Mutations in a minibinder against a BrnT family toxin

The binder covered a patch of a bacterial BrnT family toxin formed by the helix near its N terminus, the loop that follows and a second helix rich in phenylalanine. Nonpolar side chains lay there alongside acidic ones. All structures were computed, so every effect on binding below is a prediction rather than a measurement.

Target sequence: MDDIILAECIGFEWDDGNRIKNRIKHEVLHWECEQVFFNSPILIQQDVKHSQCETRYYILGQTDAGRKLFIVFTIRNQLVRVISARDMSKKERYAYEKA

Starting binder, 84 residues: NKHIEEALKFIRKAYKSKDAEKILKEFKEYIKEQEGDLSADTAKEMMEIFKEQYEKNKGSSSQHVLFQLFMILRKRLKKIEAKQ

The predicted pose of the binder on its target:
Amino acid sequence: MDDIILAECIGFEWDDGNRIKNRIKHEVLHWECEQVFFNSPILIQQDVKHSQCETRYYILGQTDAGRKLFIVFTIRNQLVRVISARDMSKKERYAYEKA
Amino acid sequence: NKHIEEALKFIRKAYKSKDAEKILKEFKEYIKEQEGDLSADTAKEMMEIFKEQYEKNKGSSSQHVLFQLFMILRKRLKKIEAKQ
């Protein structure tokens, strides 16, 4: 499942809105978000709760420095568009460590 | 290591060619043909090389091909690790 979702992607889409929001609110830099998608392990699932108009996903993963992030994203024109990024909750870290 | 040399060849193709679909098709075929011969450690090394080249080429069309080369290997790595 996870590999199928990313297999058609060609990169990331950033604008000032999503880059600045995550930096201010959660102190997550956009390159930290990108690192999560390149590091292992990752856990990706569809975010059914928030997939009304556009399919949303979340990814659990870590940065190069080992920071464990929860990232909500969508895919537009084969580009990953990060909607929000924050540190994992305790429950999310447990699920990630079991993967 | 022949797989590392092959990764470098695909990187050169990504820099030189406008035909991303051809490059990706060729790489998928290469990976499929190497099914018993490509170790998890070697796949991880190739992925690091593609990641580094992706980061080096931010803002160019070559980065899209490099991203996809990485993801092809990630899919293969998961298959290798699932068998172990």

The binder met this surface with helices 3 and 4. Each step was compared with the parent sequence, meaning the best design up to that point.

Step 1. The mutation p.Lys78Arg, in helix 4, left predicted affinity about the same. Lysine had formed a salt bridge with target Asp2 and rested against target Asp3, whereas arginine formed salt bridges with both. Either positive side chain appeared to suit this acidic end of the target, and Lys78 was retained.

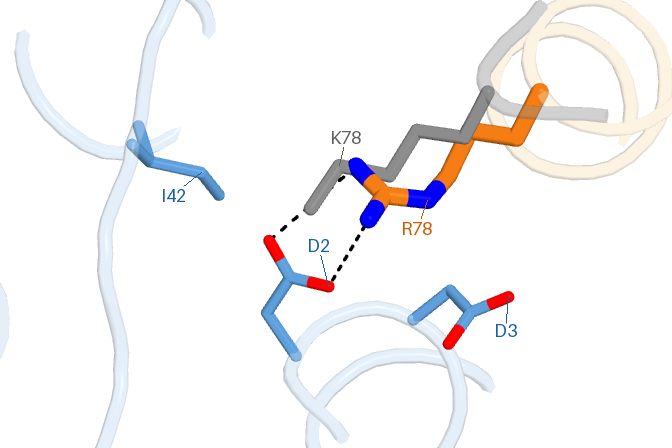
Close-up of p.Lys78Arg, with the old side chain in gray, the new one in orange and target Asp2, Asp3 and Ile42 in blue. Each close-up shows one of several predicted models, with close polar atoms joined by dashes; the text counts only contacts that most of the models share.

Step 2. With p.His64Asn, in helix 4, the modelled interaction became much stronger. Histidine had lain against target Ile10 and hydrogen-bonded to its backbone; asparagine kept only the packing. Elsewhere, target Glu34 lost its salt bridge with binder Lys58 and gained packing and a hydrogen bond from binder Tyr54. The smaller side chain may have let the binder settle more favorably, although the contacts did not fully explain so large a gain. Asn64 entered the parent sequence.

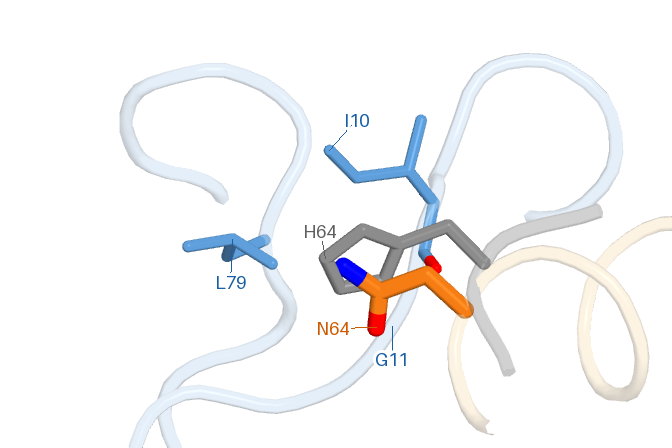
The p.His64Asn site with target Ile10, Gly11 and Leu79.

Step 3. Predicted affinity was much lower after p.Arg74Gln, in helix 4. Arginine had hydrogen-bonded to the backbone of target Phe37 and Asn39. The mutant could not be placed reliably on the target, so its contacts were unknown. Glutamine is shorter and uncharged, and probably could not replace a guanidinium group reaching toward backbone carbonyls. Arg74 stayed.

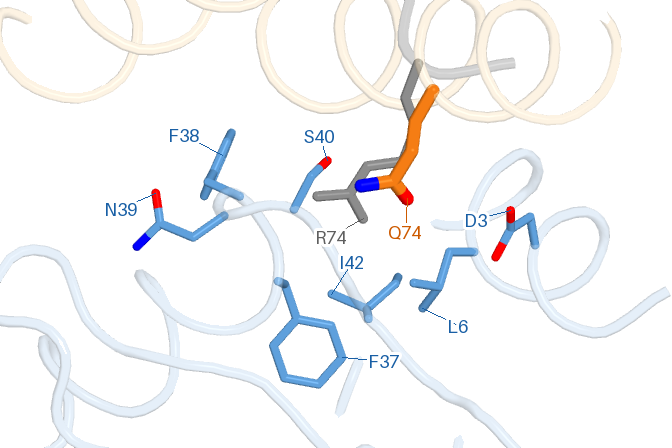
The p.Arg74Gln site, with target residues including Phe37, Asn39 and Ile42.

Step 4. Combining p.Tyr54Phe in helix 3 with p.Met71Ala in helix 4 made the modelled interaction much weaker. Tyr54 had packed against target Phe12, Glu34 and Phe38 and hydrogen-bonded to that glutamate, while Met71 had contacted target Leu6. No dependable arrangement of the complex emerged for the mutant. The cause could have been the missing hydroxyl, the loss of methionine's nonpolar bulk, or both. Neither mutation was kept.

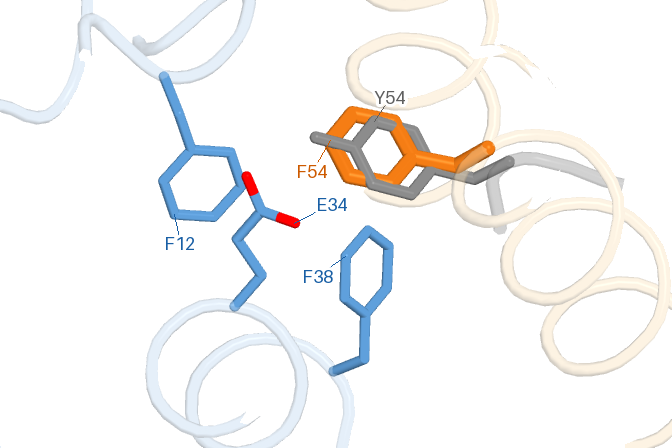
The p.Tyr54Phe site beside target Phe12, Glu34 and Phe38.

Step 5. The helix 4 mutation p.Phe67Trp lowered predicted affinity sharply. Phenylalanine had sat against the target loop from Cys9 to Phe12 and against target Phe38. Tryptophan kept those neighbors, reached target Leu6 and Phe37, and hydrogen-bonded to the backbone of target Leu6 and Cys9. Binder Lys58 also regained its salt bridge with target Glu34, and binder Met71 met target Ala7. These added contacts did not explain the loss, though the larger ring may have fitted only with strain. Phe67 remained.

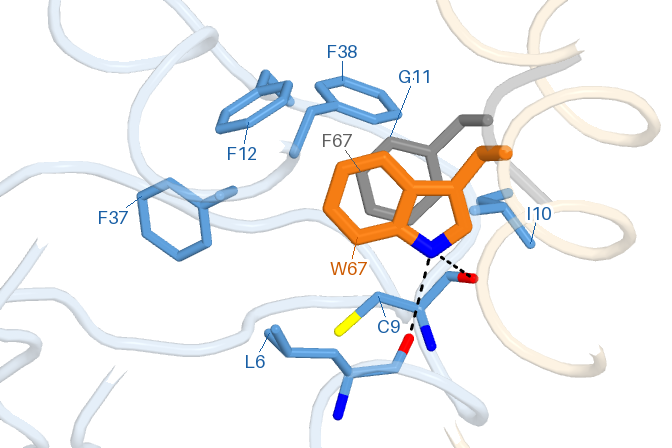
The p.Phe67Trp site, with target residues including Leu6, Cys9, Phe12 and Phe38.

Step 6. A much weaker modelled interaction followed p.Tyr54Asn. Asparagine held no lasting contact where tyrosine had engaged target Phe12, Glu34 and Phe38, and the binder shifted on the surface. Binder Lys51 lost target Phe38, Asn39 and Asp64, while binder Arg12 and Tyr15 moved onto target Phe38, with Tyr15 also meeting target Phe12. This suggested that the large aromatic side chain helped hold helix 3 in position. The mutation was dropped.

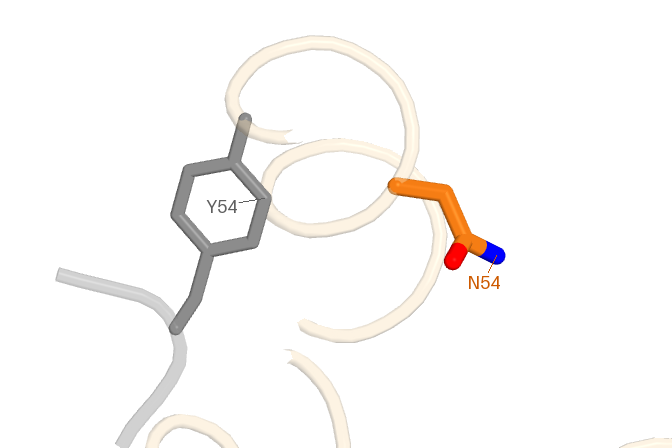
The p.Tyr54Asn site, with the old binder superimposed on the new pose and no target residue near enough to draw.

Step 7. Predicted affinity was essentially unchanged by p.Glu81Lys, near the end of helix 4. Neither side chain made a persistent contact with the target, which probably explained why reversing the charge mattered so little. The parent sequence kept Glu81.

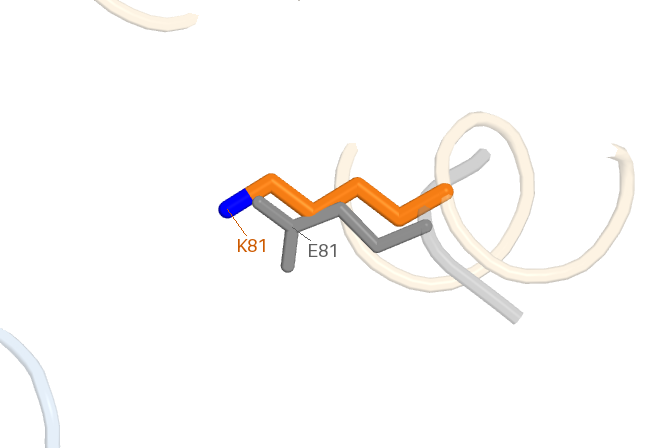
The p.Glu81Lys site, with no target residue close enough to be shown.

Step 8. After p.Phe27Tyr, in helix 2, predicted affinity was higher. Neither ring was in steady contact with the target. The differences appeared in helix 4, where binder Met71 gained packing against target Phe37 and Phe38, and binder Lys75 against target Ala7. The added hydroxyl may have acted indirectly, by adjusting how the binder's helices sat together. Tyr27 was carried forward with Asn64.

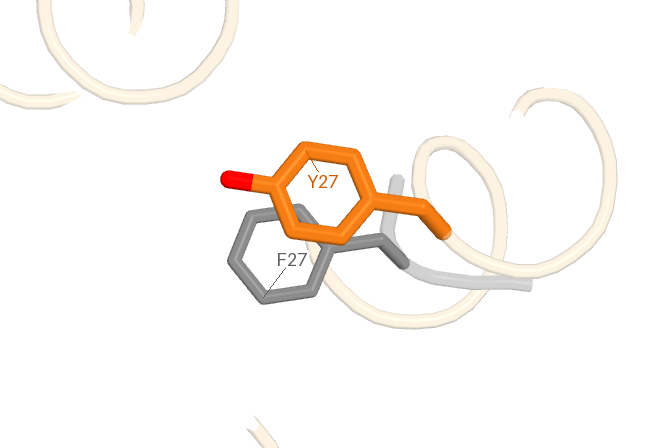
The p.Phe27Tyr site, with no target residue within drawing range.

Step 9. Together, p.Arg74Tyr and p.Lys75Ala in helix 4 greatly weakened the modelled interaction. Tyr74 kept arginine's packing against target Ile42 and also met target Asp3, but the hydrogen bonds to the backbone of target Phe37 and Asn39 were gone. Ala75 only grazed target Ala7, where lysine had rested. Losing the backbone bonds was a plausible cause, in line with step 3, but the effects of the two mutations were not separated. Both were discarded.

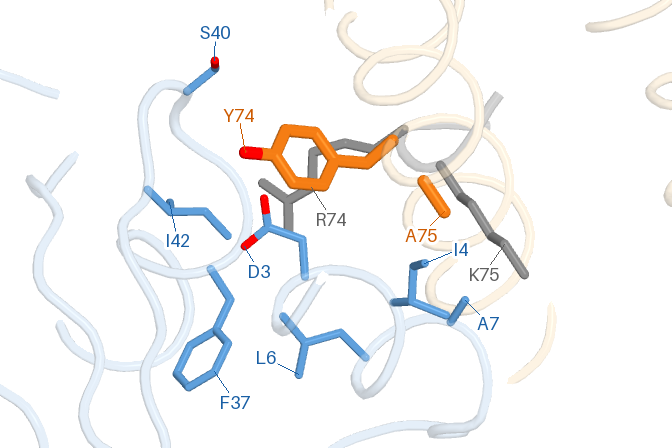
The p.Arg74Tyr and p.Lys75Ala sites, with target residues including Asp3, Ala7, Phe37 and Ile42.

Step 10. In helix 3, p.Glu55Tyr gave lower predicted affinity. Glutamate had placed a negative charge close to target Asp64. Tyrosine removed that pairing of like charges but merely brushed target Gln35, Phe38 and Asp64, and binder Tyr54 stopped packing against target Glu34. The bulky ring may have disturbed its neighbor enough to outweigh any electrostatic relief. It was not adopted.

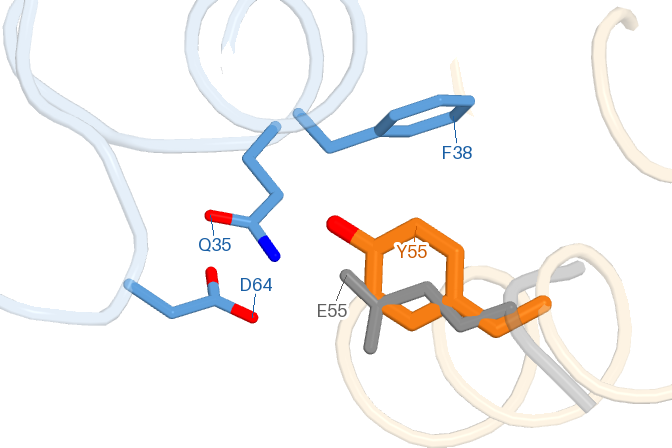
The p.Glu55Tyr site with target Gln35, Phe38 and Asp64.

Step 11. The modelled interaction grew stronger with p.Glu55Gln in helix 3 and p.Gln63Arg in helix 4. Gln55, similar in size to glutamate but neutral, replaced the likely repulsion from target Asp64 with a hydrogen bond. Arg63 formed a salt bridge with target Glu34, where glutamine had lacked a regular partner. Both changes suited an acidic surface, and neither could be credited alone. Both joined the parent sequence.

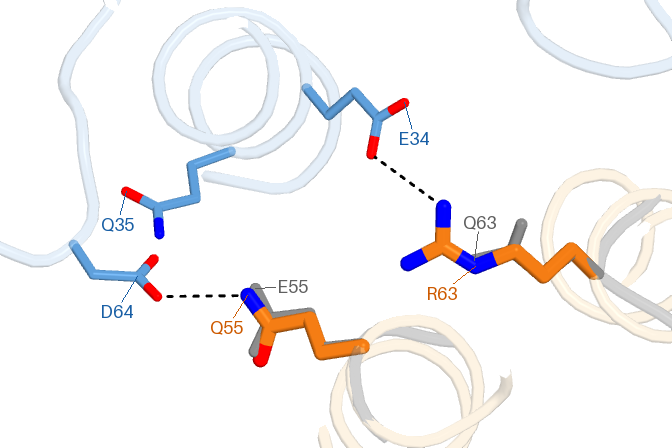
The p.Glu55Gln and p.Gln63Arg sites with target Glu34, Gln35 and Asp64.

Step 12. Repeated in the updated parent sequence, p.Arg74Gln again left predicted affinity much lower. Here arginine had formed a salt bridge with target Asp3, hydrogen-bonded to the backbone of target Phe37 and Asn39, and leaned on target Ile42. Glutamine made only glancing contact with target Asp3, Leu6, Phe37 and Ile42, and binder Tyr54 lost its packing against target Glu34. Arginine's combination of reach, charge and hydrogen-bond donors seemed hard to replace, and it stayed.

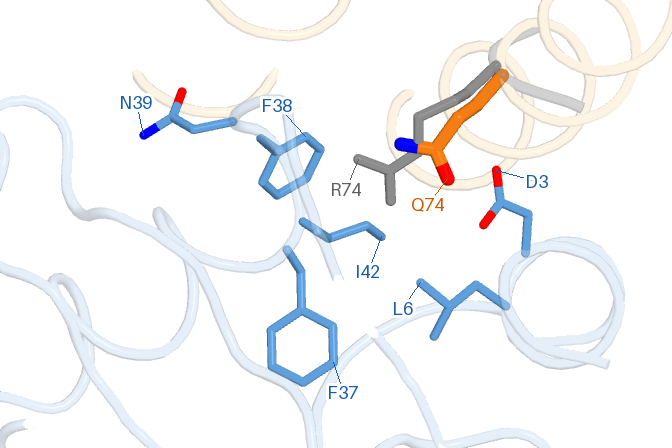
The p.Arg74Gln site, with target residues including Asp3, Phe37, Asn39 and Ile42.

Step 13. Pairing p.Met47Leu in helix 3 with p.Lys75Val in helix 4 weakened the modelled interaction. Binder position 47 had no stable target contact with either side chain. Val75 lay against target Asp3, whereas lysine had contacted target Ala7, which binder Met71 now picked up. These small rearrangements did not reveal which mutation was responsible, and the pair was set aside.

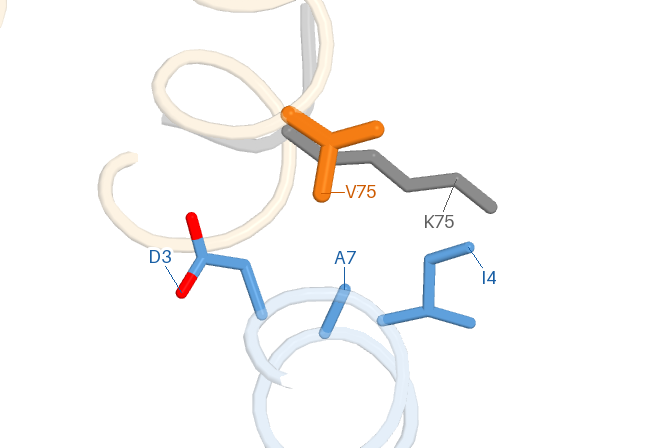
The p.Lys75Val site with target Asp3, Ile4 and Ala7.

Step 14. On its own, p.Lys75Val made no appreciable difference to predicted affinity. Position 75 again traded target Ala7 for target Asp3, with binder Met71 taking over the alanine. The loss in step 13 therefore pointed to Leu47, alone or in combination with valine, perhaps through altered packing within the binder. Lys75 was retained.

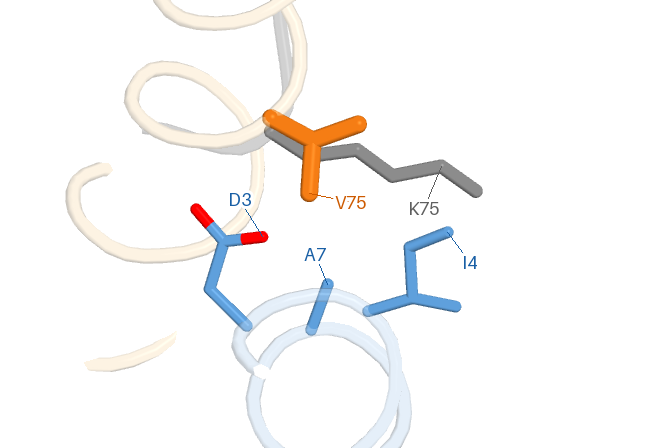
Target Asp3, Ile4 and Ala7 around the p.Lys75Val site.

Step 15. Predicted affinity fell with p.Tyr54His, in helix 3. Histidine still packed against target Phe12 and Phe38 but lost tyrosine's packing and hydrogen bond with target Glu34. The salt bridge between binder Arg74 and target Asp3 also disappeared. The smaller ring apparently preserved part of tyrosine's role, consistent with a milder loss than asparagine had caused in an earlier parent sequence. Tyr54 stayed.

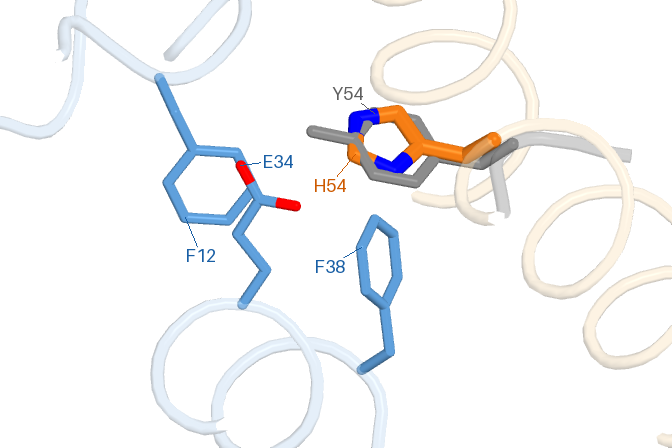
The p.Tyr54His site with target Phe12, Glu34 and Phe38.

Step 16. The helix 4 mutations p.Phe70Gly and p.Lys75Val produced a weaker modelled interaction. Glycine scarcely reached target Phe38, against which Phe70 had packed, and Val75 again met target Asp3 in place of Ala7. Binder Met47 gained contact with target Phe38, and binder Lys51 with target Gln35. Binder Gln55 moved its hydrogen bond from target Asp64 to the backbone of target Trp31, binder Tyr54 lost its bond to target Glu34, and binder Met71 left target Phe37. Because valine alone had been neutral, glycine was the likelier cause, through lost aromatic packing or a less stable helix. Neither mutation was kept.

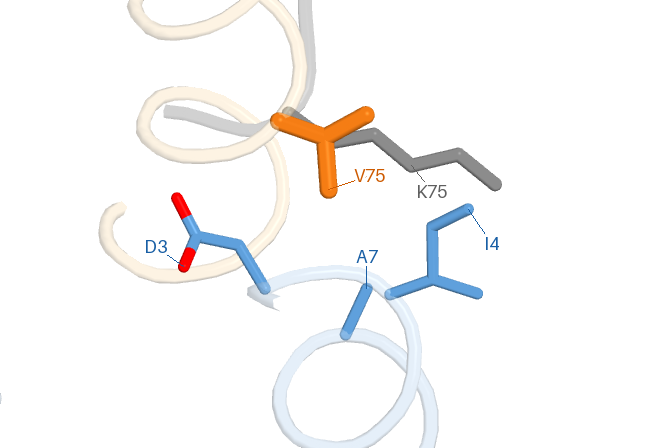
Close-up of p.Lys75Val alongside target Asp3, Ile4 and Ala7.

The best design came from step 11 and carried p.Phe27Tyr, p.Glu55Gln, p.Gln63Arg and p.His64Asn. Its predicted affinity was much higher than that of the starting binder, and its interface was modelled with confidence.

Final binder: NKHIEEALKFIRKAYKSKDAEKILKEYKEYIKEQEGDLSADTAKEMMEIFKEQYQKNKGSSSRNVLFQLFMILRKRLKKIEAKQ

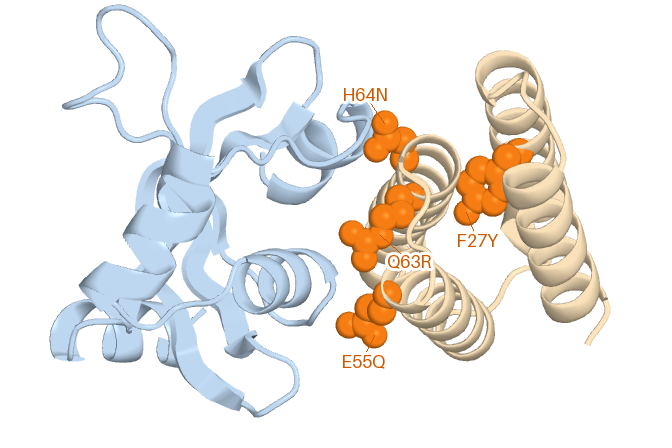
The whole final complex, with the target in pale blue, the binder in pale orange and side chains that differ from the start as orange spheres.

The predictions favored a binder that covered target Phe12, Phe38 and their nonpolar neighbors with Tyr54, Phe67, Phe70 and Met71. Binder position 54 did best with an aromatic side chain that could also hydrogen-bond to target Glu34, and position 74 with an arginine reaching target Asp3 and the backbone of target Phe37 and Asn39. Around this center they favored neutral or positive partners for the acids: binder Lys51 and Gln55 at target Asp64, and binder Arg63 at target Glu34, with Gln55 and Arg63 tested only together. Within the binder, they also preferred a small amide at position 64 and tyrosine at position 27, while tolerating Val75, Arg78 and Lys81. They argued against shrinking Tyr54, replacing Arg74, enlarging Phe67 to tryptophan or putting tyrosine at position 55, and probably against Gly70 and Leu47.